The target is a DeoR family transcriptional regulator from Lysinibacillus.

Target sequence: MYMIERQHQILQFIRQHKVVKLVTLTKEFNVSMETIRRDVQQLMQDKKIEKFYGGVKYIEPAEGLIDHRLHEQLTEKIAIARACASLVQDGECIFIDSGTTTYQMTPFLLDKEKLTVVTNSLPVAFDLIGSNIEVILLGGKVRHSEKSVTSNEFLFRFEHLNINKAFICASGVSIEKGISDFSLDEAITRKQIISISQKVYVATDSSKFNKDVAIQVCPVDDVDVIITDDALSKKTIQHFSEKGVQIKTVNMA

Starting nanobody, numbered sequentially along the chain: QVQLQESGGGLVQPGGSLRLSCAASGFTSSIAAMYWVRQAPGEGREWVSVINWSDGSSYYADSVKGRFTIARDNVKNTLYLLMDSLKSDDTAVYYCAAGLFDGGGFPGFLHWGQGTQVTVSS

Here is the predicted structure of the unmutated complex.
Amino acid sequence: MYMIERQHQILQFIRQHKVVKLVTLTKEFNVSMETIRRDVQQLMQDKKIEKFYGGVKYIEPAEGLIDHRLHEQLTEKIAIARACASLVQDGECIFIDSGTTTYQMTPFLLDKEKLTVVTNSLPVAFDLIGSNIEVILLGGKVRHSEKSVTSNEFLFRFEHLNINKAFICASGVSIEKGISDFSLDEAITRKQIISISQKVYVATDSSKFNKDVAIQVCPVDDVDVIITDDALSKKTIQHFSEKGVQIKTVNMA
Amino acid sequence: QVQLQESGGGLVQPGGSLRLSCAASGFTSSIAAMYWVRQAPGEGREWVSVINWSDGSSYYADSVKGRFTIARDNVKNTLYLLMDSLKSDDTAVYYCAAGLFDGGGFPGFLHWGQGTQVTVSS
């Protein structure tokens, strides 16, 4: 096995197993400890992994690829998405945002009749192909890290859409700064969808609360309901309620 | 190529039990979650159950809660559906589906099996 190919496979192994001891790598790849030390040193120089107590661990990129974010808090995301899907009625037109939480809605929607899904998410659109659900995929520039479509001007005009319920992801949620995200293009898309939606739901896990990231999407006044897991403190729930924002927590059991 | 193969379907009387299996192979990345979905004759697909592959957390449709159990074997990459107290309206083709994590690729496309027939009749 060539050194570059072995280093790539070692990186994927460390990525999958979180923290890995060097002796484990020697066994998995059937090479000497000296060889593993050299491979690990190269990966560390490239800032792909770092020393962690007893071994090495994977360094997550800034913002993280959507693939990596799907692994984080997956149980909570599934529960939140199931709760969102339970709000959907037959015959509705809904928006499903790009993001790891809203993506989890797709399997739970398969039994809805006469449902129209508008989305900027390539994974959402793809998973609904072959179902009875009508899918409108927004046209525009592909954002590779999010696997989403964004545009300042979409190739498809929105003013003819009546969206009953929009389900929006968030990277940050706070009273003061509202809903925020890392990308201006995503924020512009979300603002446009919010403006044509009858009811706006934010689907996000509790780890996103009391955080602000670079780009404001909307103030909390534009949100009807936030759907989140049951780890959110009662004080935080009450604080949002005093500002007119309903928080609905999901049953994790 | 990712392959999902269901097995264990068949004919059973009301009140009976079946165990479905779904053998998963050809994966290039870790499994994130696996699903059971069913389709009765003349009906759309209906979600049955989901399991988080890493920690085993699971959820069920209301129609099957208390009667069905989803389980997994991480080592064999095999998904199970343990069905008890079967009713005639459980008659359907049962599909498994998998969502994967990909090391730089696409995580979220569901991969589907070809299905296994379950028939509950007196």

All structures and binding effects described here are computed predictions, not experimental measurements.

The first mutant, Tyr59His in CDR2 with Phe109Arg and Leu110Asn in CDR3, is predicted to bind more weakly than the starting design. Originally, Tyr59 hydrogen-bonds to the backbone of target Thr75, Phe109 rests against target Pro123 and Phe126, and Leu110 meets target Asp127. Arginine may suit that nonpolar pair poorly, but the mutant cannot be placed reliably on the target.

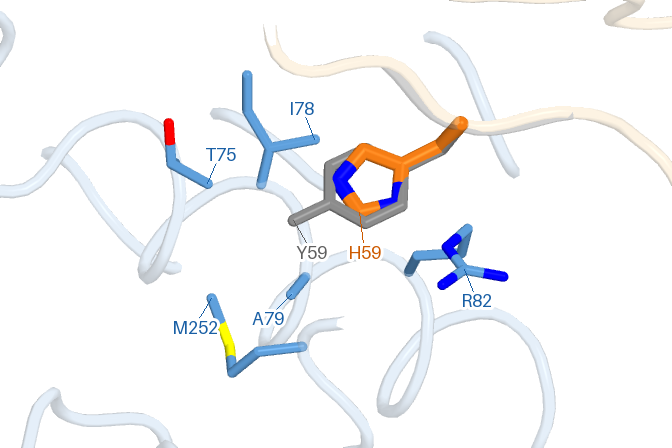
Tyr59His overlaid on the earlier pose near target Thr75, Ile78 and Arg82, with the old side chain gray, the new one orange and target residues blue. These views use one predicted model apiece and draw its polar contacts as dashes; the text follows the consensus of the predictions, so the two can differ.

Combining Gly108Ala, Phe109Gln and Leu110Tyr also weakens predicted binding. In the starting design, the backbones of Gly108 and Leu110 hydrogen-bond to target Tyr103 and Asp127, respectively. Larger side chains could distort this stretch of CDR3, although the new contacts are uncertain.

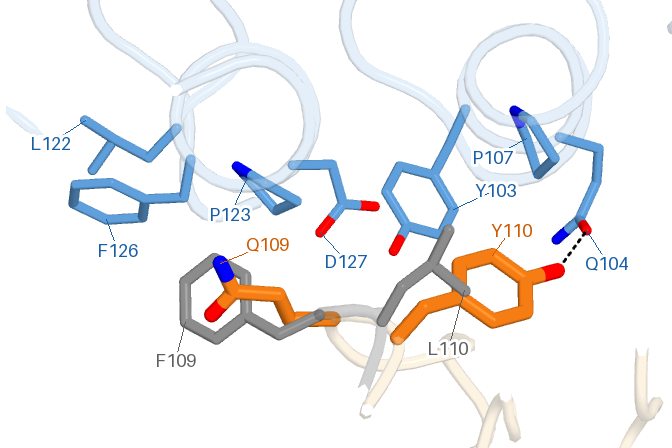
Leu110Tyr and Phe109Gln beside target Tyr103, Pro123, Phe126 and Asp127.

With Asp55Gly, Ser57Phe, Gly104Arg and Leu110Phe, the nanobody is again predicted to bind more weakly. Asp55 and Ser57 both contact target Thr75, and glycine has no side chain to offer it a hydrogen bond. Without a dependable pose, the four effects cannot be separated.

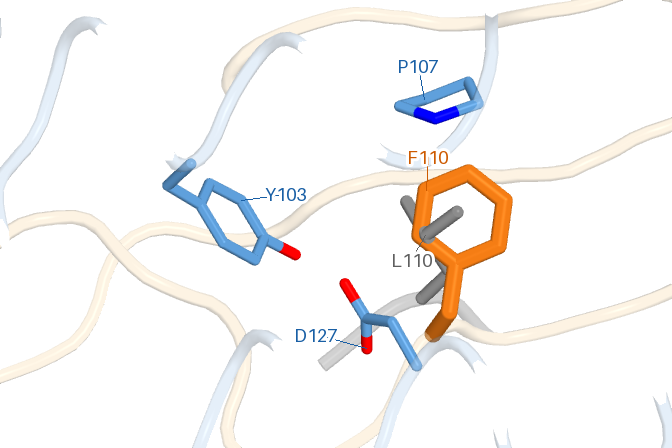
Leu110Phe near target Tyr103, Pro107 and Asp127.

Asn52Asp alone gives weaker predicted binding. This CDR2 asparagine lies against target Leu74 and hydrogen-bonds to target Thr75. Aspartate has a similar shape but adds a charge, which may be costly to bury in these surroundings. Where it settles is unresolved.

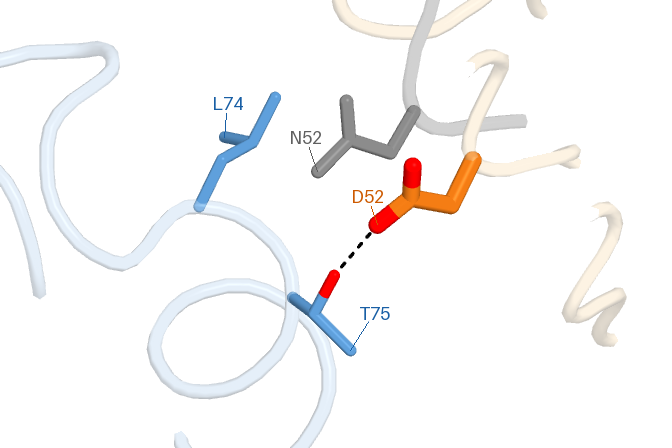
Asn52Asp beside target Leu74 and Thr75.

The mutant carrying Ser30Leu, Ala32Trp, Phe109Tyr and Leu110His is expected to bind more weakly. In CDR1, Ser30 has no consistent partner and Ala32 only grazes target Leu74. Tryptophan might crowd that spot, or the more polar CDR3 residues might fit less well, but no trustworthy pose emerges to decide.

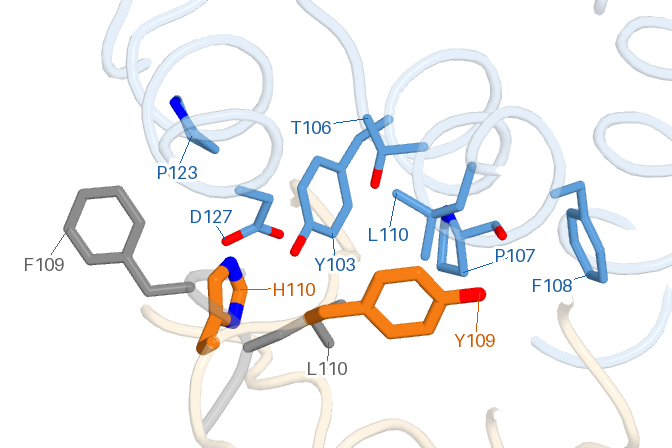
Phe109Tyr and Leu110His overlaid on the earlier pose near target Tyr103, Pro123 and Asp127.

Phe101Asn, Asp102Glu and Phe109Ile together weaken predicted binding, so the starting nanobody remains the best design so far. CDR3 gives up one ring against target His71 and another against target Pro123 and Phe126. Lost packing is a plausible cause, though the mutant's placement is uncertain.

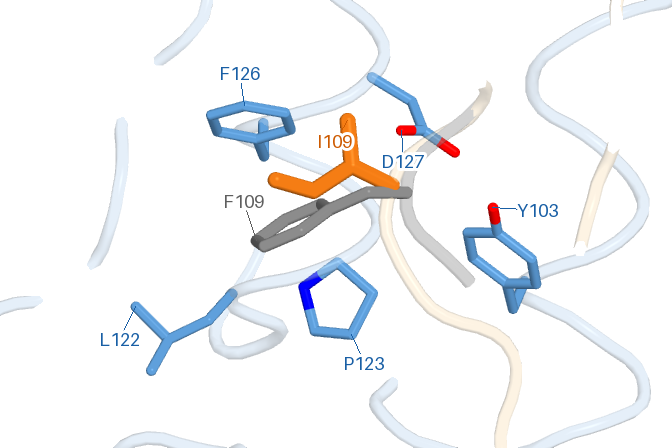
Phe109Ile overlaid on the earlier pose near target Pro123 and Phe126.

The Ser57Lys and Phe101Tyr mutant is predicted to bind more tightly and becomes the best design so far. Lys57 keeps serine's contact with target Thr75 and adds a hydrogen bond to the backbone of target Met252. Tyr101 retains target His71 and also reaches target Leu70. The pose shifts, parting binder Phe106 from target Pro123. Either longer side chain could account for the gain.

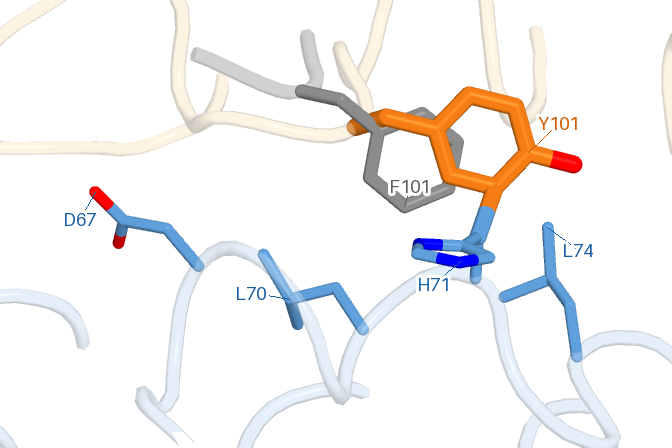
Phe101Tyr among target Asp67, Leu70, His71 and Leu74.

Adding Ser54Lys, Asp55Glu and Phe106Trp tightens predicted binding further, and all three are kept. As the pose adjusts, Lys54 brushes target His71 and Glu55 preserves the hydrogen bond to target Thr75. Trp106 lies against target Thr100, whereas Phe106 had no stable partner left. The larger ring may fill space better, but its contribution is not isolated.

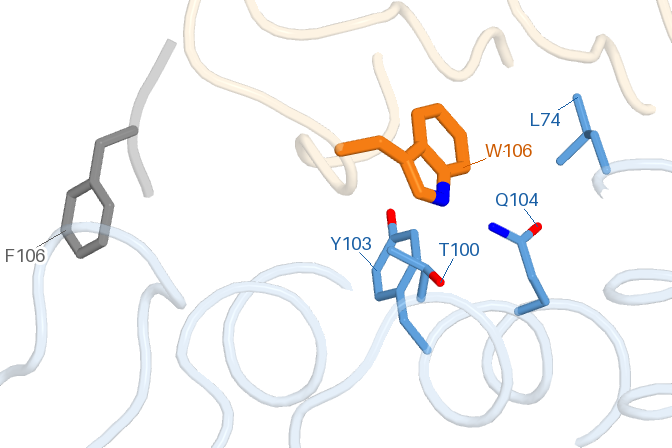
Phe106Trp near target Thr100, Tyr103 and Gln104, with the old binder overlaid on the new pose.

Lys54Gln with Gly105Glu leaves predicted binding about the same, and neither is retained. The pose moves and the faint contact between Lys54 and target His71 disappears. Neither new side chain engages the target steadily, which may explain the small effect.

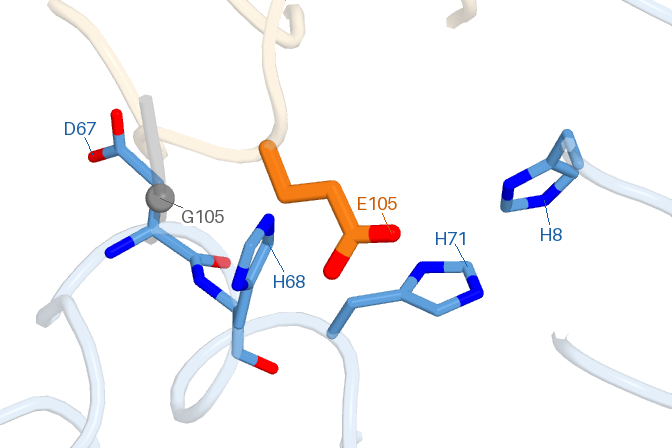
Gly105Glu shown with target Asp67, His68 and His71.

The single replacement Ala32Gly yields a mutant predicted to bind more tightly, now the best design so far. Gly32 only skims target His71 and Leu74, but the nanobody repositions. Binder Tyr101 gains packing against target Leu70 and Leu74 and a hydrogen bond to target Gln104. Meanwhile, binder Glu46 leaves target Asp111, and binder Asp102 loses a salt bridge to target Lys147. Removing the methyl group appears to help indirectly, by letting Tyr101 seat better.

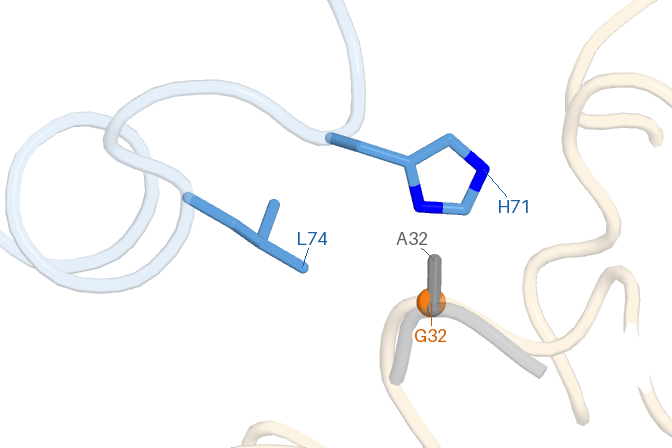
Ala32Gly beside target His71 and Leu74, with the old binder overlaid on the new pose.

Ala33Asn, Trp106Leu and Pro107Asp produce a mutant predicted to bind far more weakly. Beforehand, Trp106 leans on target Lys147, Ala33 lightly touches target Leu74 and Ile78, and binder Pro107 grazes target Pro123. The new arrangement is unclear, but losing the large ring and putting polar groups beside nonpolar ones could both hurt.

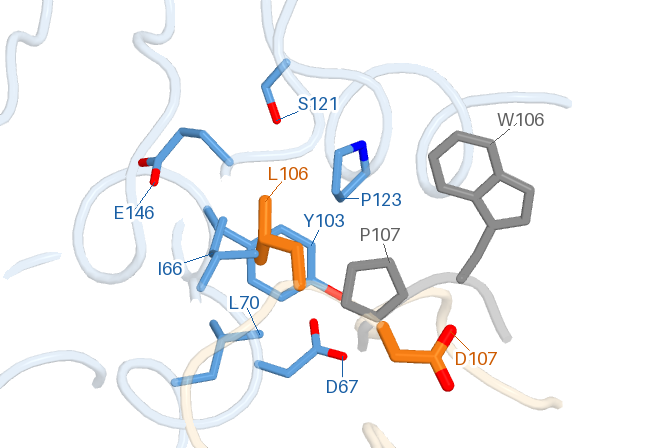
Trp106Leu and Pro107Asp overlaid on the earlier pose near target Tyr103, Pro123 and Glu146.

Phe109Gly on its own makes predicted binding much weaker. By now Phe109 has only slight contact with target Tyr103 and Asp127, as does the glycine, so local contacts explain little. Elsewhere, Tyr101 loses its packing against target Leu74 and its hydrogen bond to target Gln104, suggesting an effect transmitted through CDR3.

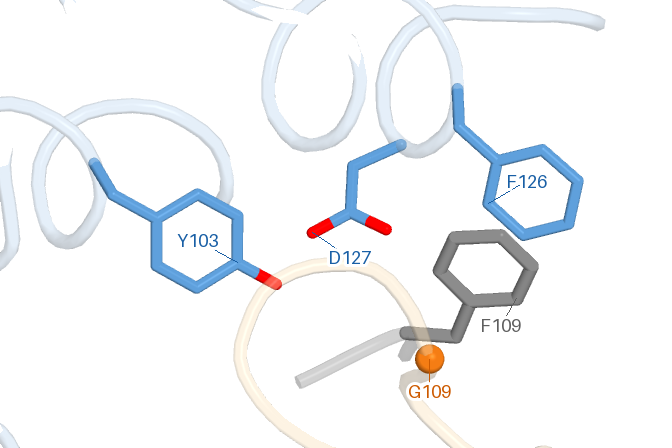
Phe109Gly beside target Tyr103, Phe126 and Asp127.

The Asn52Val, Lys57Asn and Gly108Val mutant is also expected to bind far more weakly and is set aside. Valine cannot reproduce the side-chain hydrogen bonding of Asn52 to target Thr75, and Asn57 may be too short to reach target Met252. Val108 could also strain the loop near target Asp127. No reliable pose confirms these inferences.

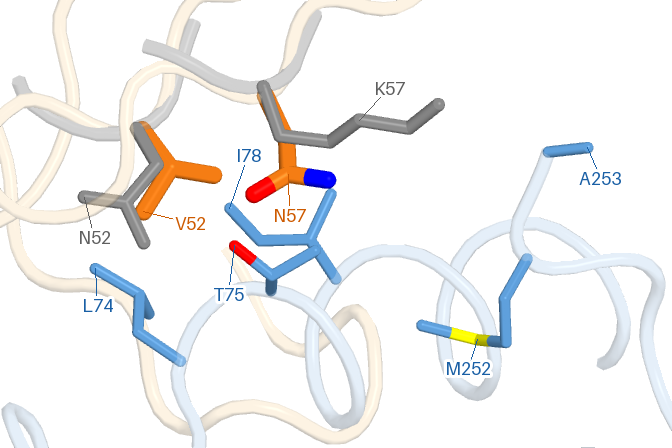
Lys57Asn and Asn52Val overlaid on the earlier pose near target Leu74, Thr75 and Met252.

With Asn52Asp, Tyr59Asn, Gly108Thr and Phe109Gly, the nanobody is predicted to bind more tightly, and all four are carried forward. Asp52 keeps the contacts with target Leu74 and Thr75 and adds a hydrogen bond to the latter's backbone. Asn59 exchanges tyrosine's broad packing for a hydrogen bond to target Arg82. Thr108 now meets target Lys147, while Gly109 makes only glancing contacts.

In the shifted pose, binder Asp102 regains its salt bridge and Trp106 gains target Gly99 and Thr100, although binder Val50 and Tyr101 lose some packing. Asn52Asp and Phe109Gly were each unfavorable alone, so their effects probably depend on context, or their companions outweigh them.

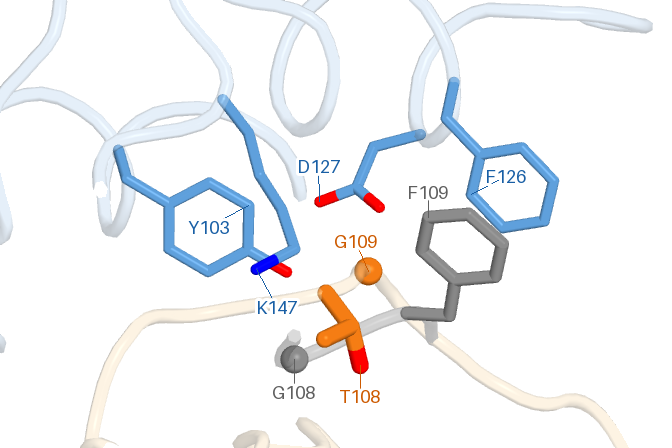
Phe109Gly and Gly108Thr near target Tyr103, Phe126, Asp127 and Lys147.

Pairing Pro107Leu with Leu110Met weakens predicted binding greatly, and neither is kept. Binder Pro107 had rested against target Tyr103, and binder Leu110 had held target Asp127 through packing and a backbone hydrogen bond. More flexible residues may unsettle this loop, though the mutant's contacts cannot be assigned.

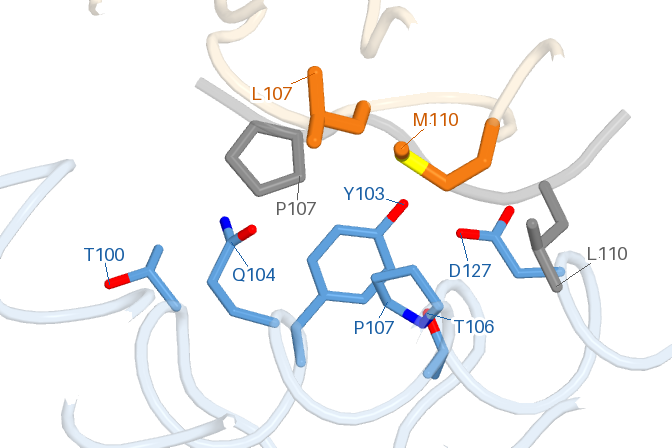
Pro107Leu and Leu110Met near target Thr100, Tyr103 and Asp127.

The best design overall carries Ala32Gly, Asn52Asp, Ser54Lys, Asp55Glu, Ser57Lys, Tyr59Asn, Phe101Tyr, Phe106Trp, Gly108Thr and Phe109Gly. It is predicted to bind far more tightly than the starting nanobody, with a confidently modelled interface.

Final sequence: QVQLQESGGGLVQPGGSLRLSCAASGFTSSIGAMYWVRQAPGEGREWVSVIDWKEGKSNYADSVKGRFTIARDNVKNTLYLLMDSLKSDDTAVYYCAAGLYDGGGWPTGLHWGQGTQVTVSS

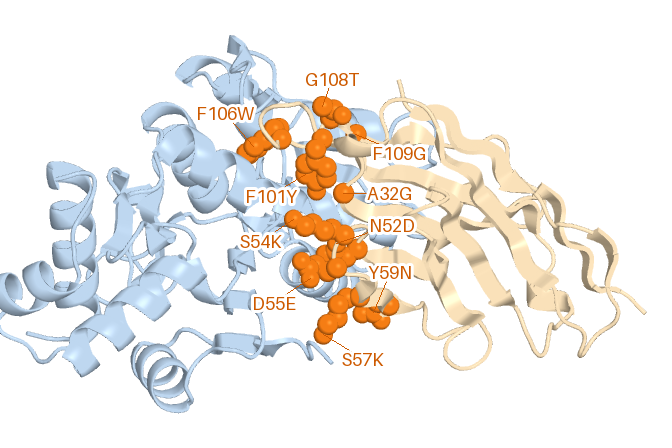
The final complex, with the target pale blue, the binder pale orange and side chains that differ from the start as orange spheres.

The predictions favor a binder with large aromatics in CDR3 that can also hydrogen-bond: Tyr101 against target Leu70 and Gln104, and Trp106 among target Arg69, Gly99, Thr100, Glu146 and Lys147. Acidic Asp102 and compact Thr108 also engage that lysine. In CDR2, they favor polar side chains, with Asp52 and Lys57 at target Thr75, Lys54 at target His71 and Asn59 at target Arg82. These replacements arrive in groups, and only glycine at binder position 32 shows a benefit by itself.

Unchanged residues supply the rest of the modelled interface. Binder Tyr35 meets target Gln104 and Pro107, binder Trp47 and Asp62 engage target Arg82, and binder Arg45 and Trp112 lie against target Leu110.

The predictions disfavor every mutant that replaces binder Pro107 or Leu110, removes the ring at 101 or 106, or puts a bulky residue at 32 or a nonpolar one at 52, though none of these changes is tested alone. They also disfavor Asn52Asp and Phe109Gly as single replacements, and favor them only in combination with Tyr59Asn and Gly108Thr.